Side-chain preferences of a minibinder against EACC1

The surface this binder covers on EACC1, an effector-associated constant component from Streptomyces, is mostly helical. Small and hydrophobic side chains make up its middle, while a tryptophan, two glutamates and several other polar residues lie around the rim. The 74-residue minibinder meets it with its second and third helices and the loop between them.

Target sequence: MEIVIRLDEPERAEEELRSLYTWLLSEPEFRRHVRLSLASSRAPEPGAQGDMIDVLSLVLGTSLNTGALALSIATWRSTRPRQITVTLERSDGRSVTVTATSPQEAQRAVESLLDNDPGDASGATS

Starting binder: SRKIRRLSREILRLIRAHPRVLRIPASVFRRMKRELDPELLIEMMEVMIPVMKGAIREAEEEAAEEGGGGEEIN

Predicted complex (target, then binder):
Amino acid sequence: MEIVIRLDEPERAEEELRSLYTWLLSEPEFRRHVRLSLASSRAPEPGAQGDMIDVLSLVLGTSLNTGALALSIATWRSTRPRQITVTLERSDGRSVTVTATSPQEAQRAVESLLDNDPGDASGATS
Amino acid sequence: SRKIRRLSREILRLIRAHPRVLRIPASVFRRMKRELDPELLIEMMEVMIPVMKGAIREAEEEAAEEGGGGEEIN
Repeated sequence: MEIVIRLDEPERAEEELRSLYTWLLSEPEFRRHVRLSLASSRAPEPGAQGDMIDVLSLVLGTSLNTGALALSIATWRSTRPRQITVTLERSDGRSVTVTATSPQEAQRAVESLLDNDPGDASGATS
Repeated sequence: SRKIRRLSREILRLIRAHPRVLRIPASVFRRMKRELDPELLIEMMEVMIPVMKGAIREAEEEAAEEGGGGEEIN
């Protein structure tokens, strides 16, 4: 499963994405089952830095579900001094927002555990 | 802290007993337990348990309807 991670912090996105990158790779199971890359989603523009990092792309192995990733991101988010909204865009078109600051957001992260089936995620009952 | 211990033991028990259904590394949960504020951690764990139990129940119901895993008969 491919996932693109974005932050709602345009001025410091690269710093925070590098922090998240390091955080995710510090988990042995993610190192084994996830491929990560920092990237730019912007087309080249006059006056723009061509290497501006604004997304973290990953490929999630089948031994991990999106909920595990969401829980790890929620945990990382809680270590940050600023509130950052993290958006996970899955290759099936679904989005998950993670802030780890409320029970409702925790519930959304945990509900991603039910959508781990790649072929049937959109039709699954809860 | 007694509530945290009880809830975290239940979550770890579920993760270890149903690894193919839940697919959550125990290390991910242990790190969450270590890093979150106790109040938020309790709220997250209280949400996690019924969602995890629901996922396990749904997987068990699917296996029973398929005649004990007709697709998964080895």

All the structures and binding effects here are computed, reflecting how a prediction model judges the interface, and none is measured. Mutations are always in the binder, and each mutant is built on the current lead, meaning the best design up to that point.

1. Judged against the starting design, Ile24→Ala confers improved predicted binding. In helix 2, Ile24 rests against the target's Ala68, Leu71 and Leu113. With alanine there the binder shifts: Ala24 and its neighbour Arg23 meet target Glu29, and binder Pro25 moves from Glu29 to target Asn65. The smaller side chain may let the helix settle into a more suitable position. This mutant becomes the current lead.

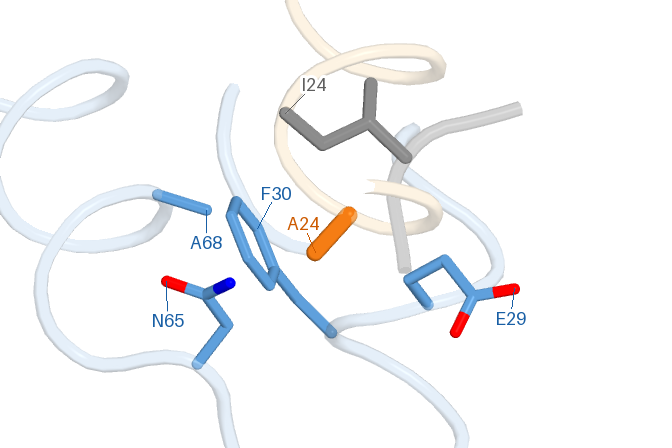
Ile24→Ala with the old binder laid onto the new pose, showing the old side chain in gray, the new one in orange, and target Glu29, Phe30, Asn65 and Ala68 in blue. Each close-up shows one of several predicted models, with close polar atoms joined by dashes; the discussion ignores those that don't recur across predictions.

2. So here's the deal with Val51→Leu: it is predicted to bind worse. Val51, in helix 3, touches the target's Gly67 and Gln107, whereas leucine keeps only Gly67. A new contact between binder Met44 and target Leu71 does not make up the difference. The site seems to suit the compact shape of valine, which stays.

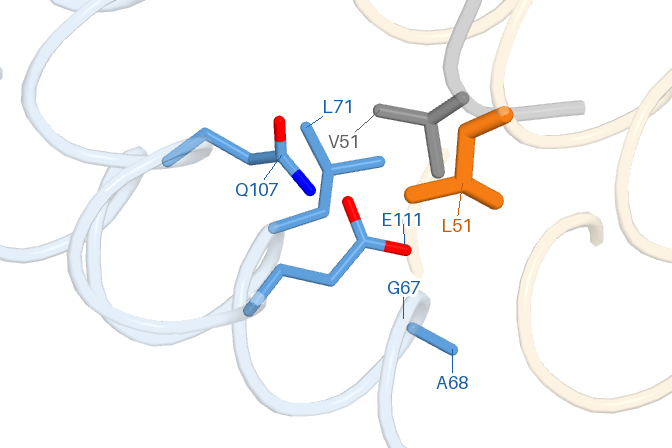
Val51→Leu beside target Gly67, Leu71 and Gln107.

3. When Met44→Gln is introduced, the modelled complex is much weaker. This helix 3 methionine lies against the target's Ala74, Thr75 and Pro103. Glutamine loses Ala74 but forms hydrogen bonds to target Thr75 and Ser78. Those bonds may not repay the cost of taking a flexible amide out of water, and the mutation is dropped.

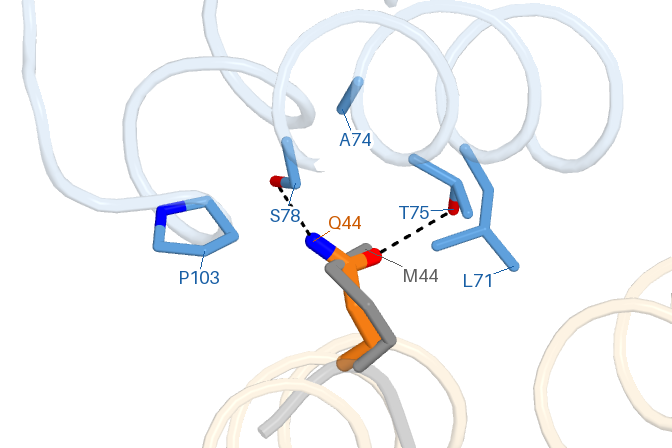
Met44→Gln among target Ala74, Thr75, Ser78 and Pro103.

4. What Pro25→Thr/Val47→Trp produces is far weaker predicted binding. In the current lead, Pro25 touches target Asn65 and Ala68, while Val47 in helix 3 fits among target Leu71, Gln104 and Gln107. The mutant cannot be placed reliably on the target. Tryptophan could be too large for the valine's space, but the two mutations cannot be separated, and neither is kept.

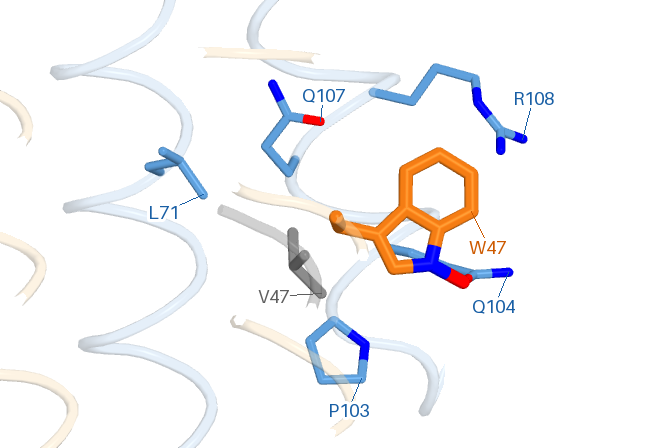
Val47→Trp with target Leu71, Pro103, Gln104 and Gln107.

5. Compared with the current lead, Leu36→Met confers diminished binding in the prediction. Both side chains reach from the binder's loop to target Thr75, so the contacts do not explain the loss. Methionine's greater flexibility is one possible cost. Leu36 stays.

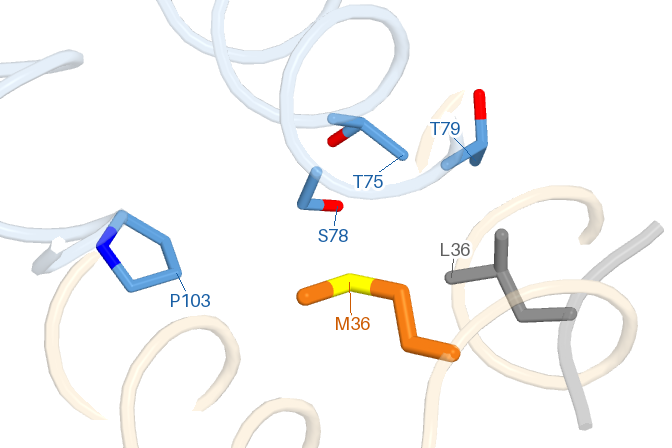
Leu36→Met near target Thr75, Ser78 and Thr79.

6. The Val21→Asn mutant is expected to bind much worse. Val21, in helix 2, only grazes target Asn65, yet the mutant has no dependable bound arrangement. So little direct contact cannot account for the result. Asparagine is a poor helix former and might disturb the binder's own structure. Valine is retained.

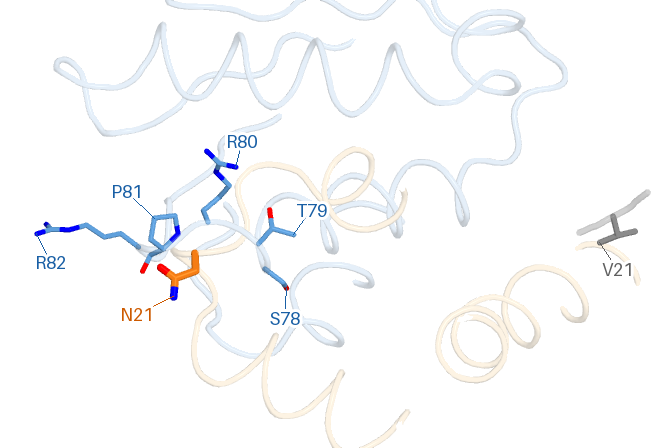
Val21→Asn laid onto the earlier design's pose, with target Ser78, Thr79, Arg80, Pro81 and Arg82.

7. With Met48→Trp in place, the computed complex is far weaker. Met48 extends from helix 3 to target Leu71, in the middle of the covered surface. The model finds no trustworthy placement for the mutant, which suggests that a rigid indole ring is too bulky here, hydrophobic though it is. The current lead stands.

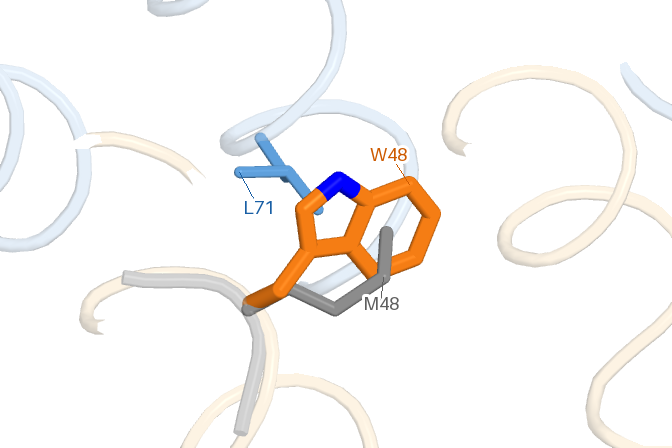
Met48→Trp next to target Leu71.

8. What comes of Leu36→Asp/Glu43→His is much weaker predicted binding. Loop residue Leu36 normally leans on target Thr75, and Glu43 in helix 3 on target Pro103. The mutant's position is too uncertain to read new contacts from. Replacing a hydrophobic contact with a carboxylate is a plausible cause, although the histidine may contribute. Both are discarded.

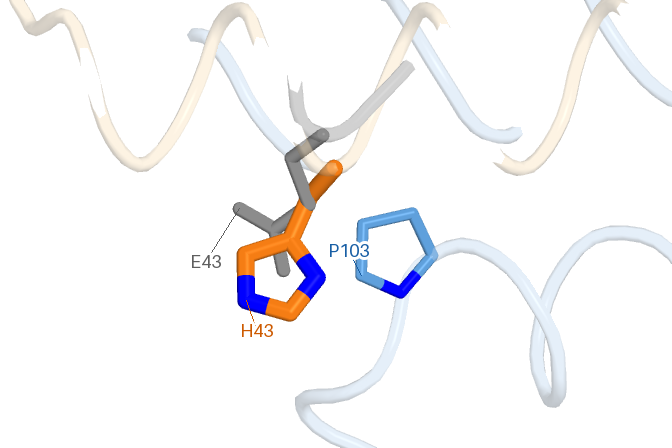
Glu43→His next to target Pro103.

9. Judged against the current lead, Val21→His confers essentially no change in predicted binding. Where valine brushes target Asn65, the histidine residue makes a backbone hydrogen bond to it. Position 21 therefore appears not to need valine specifically, even though asparagine fares badly there. With no clear gain, the mutation is not carried forward.

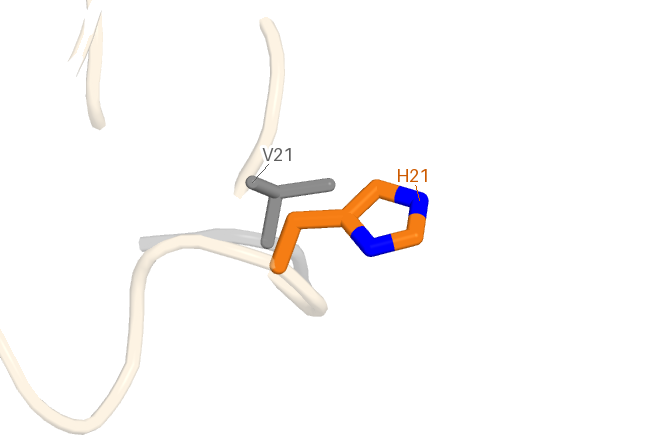
Val21→His, with no target residue close enough to be drawn.

10. Here's the deal with Arg31→Phe: the model has it binding worse. From helix 2, Arg31 lies against target Trp23 and Glu27, hydrogen bonds to the Trp23 backbone and to target Ser26, and forms a salt bridge with Glu27. Phenylalanine keeps only the packing against Trp23, and binder Glu35 loses its own contact with that residue. This polar rim apparently rewards a charged hydrogen bond donor, so arginine stays.

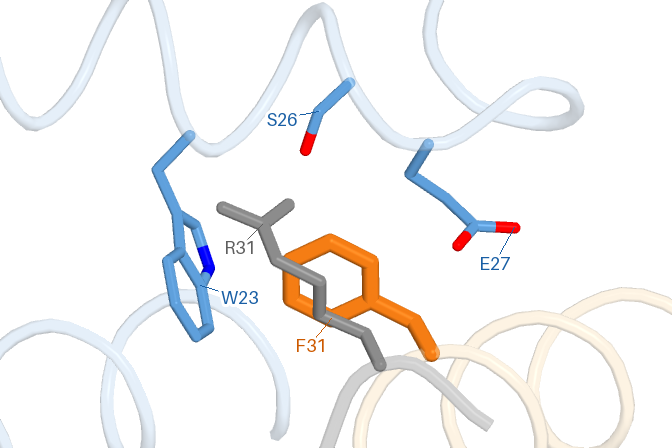
Arg31→Phe facing target Trp23, Ser26 and Glu27.

11. When Glu35→Lys is introduced, the predicted complex is about as tight as before. Either helix 2 side chain rests on target Trp23, although with lysine, binder Arg31 loses its hydrogen bond to target Ser26. Since reversing the charge matters so little, the contact probably relies on the methylene groups both residues share. The current lead keeps Glu35.

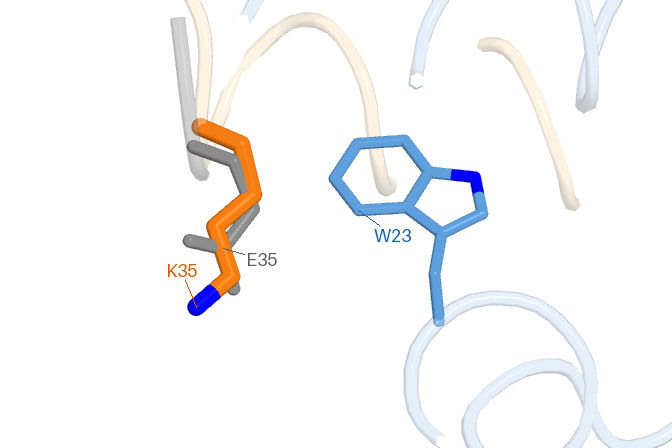
Glu35→Lys beside target Trp23.

12. What Glu65→Asn produces is practically unaltered binding in the model. This binder position lies far along helix 3, and neither residue holds a lasting contact with the target. A neutral result is reasonable for a polar swap away from the interface, and it is not adopted.

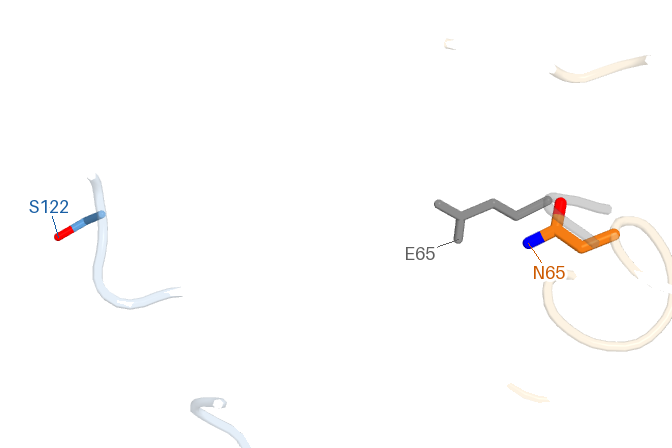
Binder Glu65→Asn with target Ser122.

13. Relative to the current lead, Val28→Ala/Leu36→Ser confers greatly diminished predicted binding. Val28 in helix 2 nestles among the target's Phe30, Leu71 and Ser72, and Leu36 covers target Thr75. With both shortened, no reliable complex emerges. Lost hydrophobic packing is the likely reason, though each mutation's share is unknown. Neither goes forward.

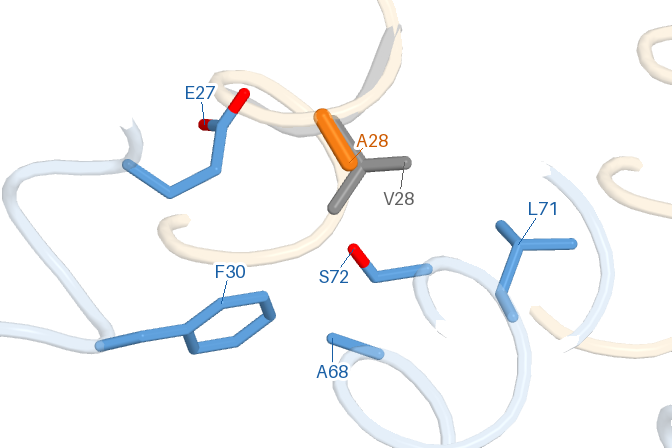
Val28→Ala laid onto the earlier design's pose, near target Phe30, Leu71 and Ser72.

14. As for the Pro25→His mutant, it is predicted to bind much better. Histidine preserves proline's contacts with target Asn65 and Ala68 and adds a hydrogen bond to Asn65. Its ring can both pack and pair with the asparagine, whereas proline's side chain can only pack, which plausibly explains the gain. His25 joins Ala24 in the current lead.

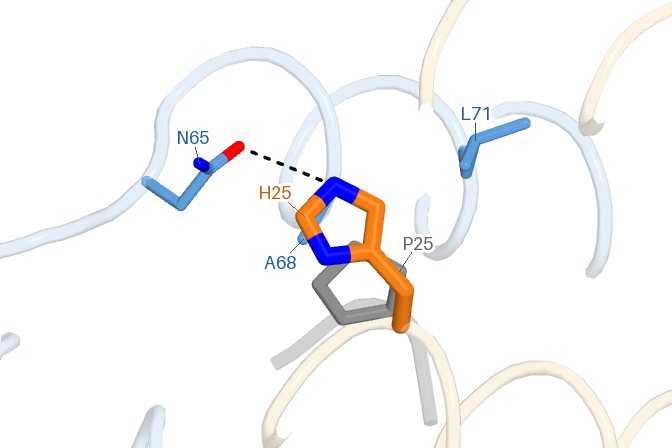
Pro25→His with target Asn65, Ala68 and Leu71.

15. Once Met32→Gly/Val51→Asn is introduced, the modelled complex is far weaker. Met32 in helix 2 spans target Leu71 and Thr75, while glycine hardly reaches Thr75. Asn51 still meets target Gly67 and Leu71, but trades target Gln107 for a hydrogen bond to Glu111. Elsewhere, binder His25 lets go of target Asn65, and binder Met44 of target Pro103. This looks like a general loosening that cannot be pinned on one mutation, and both are dropped.

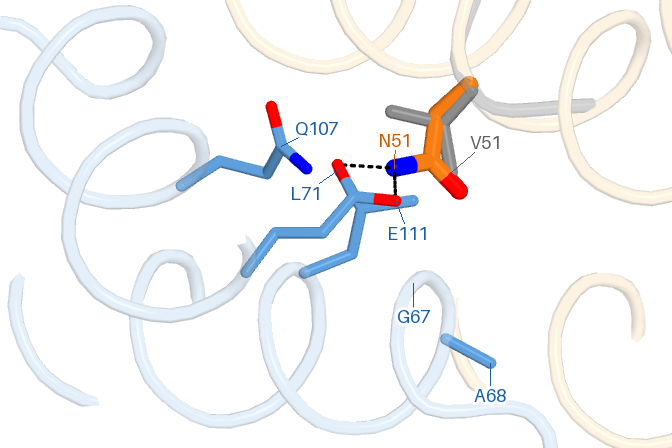
Val51→Asn among target Gly67, Leu71, Gln107 and Glu111.

16. What Ile15→Arg/His25→Tyr yields is weaker predicted binding. Tyrosine keeps histidine's contacts, also reaches target Gly67 and Leu71, and hydrogen bonds to the backbone of target Ala68. Position 15, in helix 1, has no persistent target contact either way. The contacts thus leave the loss unexplained: tyrosine might crowd the site, or arginine might unsettle the binder's fold. Ile15 and His25 remain.

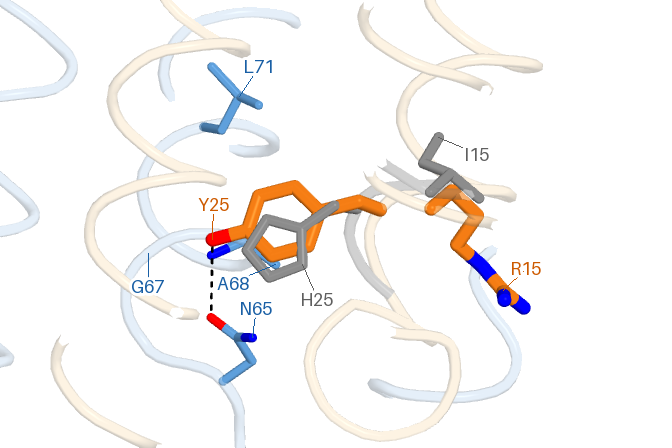
Ile15→Arg/His25→Tyr, with target Asn65, Gly67, Ala68 and Leu71.

17. Judged against the current lead, Met44→His/Met48→Leu confers improved predicted binding. In that lead, Met44 touches only target Pro103. Histidine adds packing against target Thr75 and a hydrogen bond to Ser78, while Leu48 maintains the contact with target Leu71. Binder Val47 gains Leu71 and Pro103, as binder Met32 loses Thr75 and binder Val51 loses Leu71. Glutamine at 44 also bonds to Ser78 and fares badly, so that bond alone is an unlikely explanation. The ring's shape, the leucine or both may be responsible, and both mutations are kept.

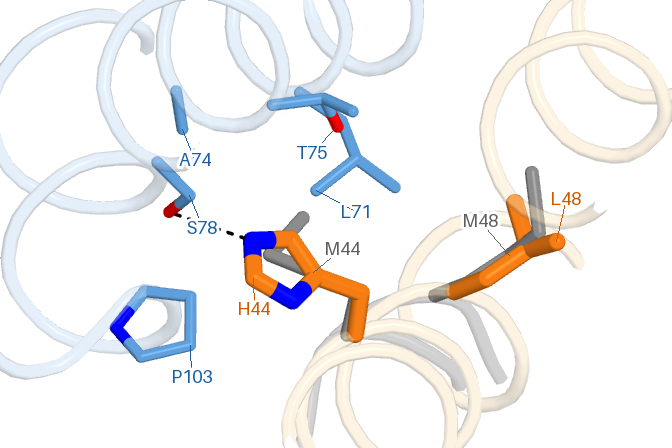
Met44→His/Met48→Leu against target Leu71, Thr75, Ser78 and Pro103.

The best design overall is mutant 17, which carries Ile24→Ala/Pro25→His/Met44→His/Met48→Leu. Its interface is modelled with confidence, and its predicted binding is far better than that of the starting design.

Final binder: SRKIRRLSREILRLIRAHPRVLRAHASVFRRMKRELDPELLIEHMEVLIPVMKGAIREAEEEAAEEGGGGEEIN

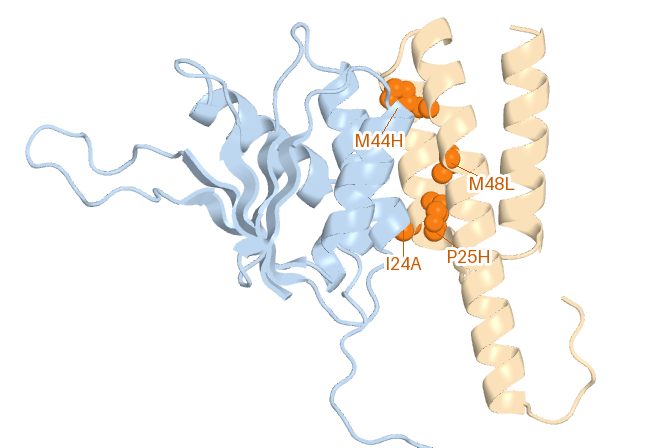
The whole final complex, with the target in pale blue, the binder in pale orange and the side chains that differ from the start as orange spheres.

So what does EACC1 want from a binder? Along helix 2, the predictions favor a small residue at 24 beside target Glu29, a histidine at 25 that hydrogen bonds to target Asn65, and an arginine at 31 for the target's Trp23, Ser26 and Glu27. In the middle, they favor modestly sized hydrophobic side chains around target Leu71, supplied by binder Val28, Met32, Val47 and Leu48. Flanking these, Leu36 suits target Thr75, and Val51 suits target Gly67 and Gln107. Binder His44, at least when paired with Leu48, fits the target's Thr75, Ser78 and Pro103.

The predictions disfavor tryptophan at binder position 48, leucine at 51, glutamine at 44, methionine at 36, phenylalanine at 31 and asparagine at 21. Double mutants that strip away hydrophobic packing or put a bulky ring at 47 also fare poorly, while the swaps tried at 35 and 65 make little difference. An extra hydrogen bond does not by itself promise tighter predicted binding, so weigh each one together with the packing around it.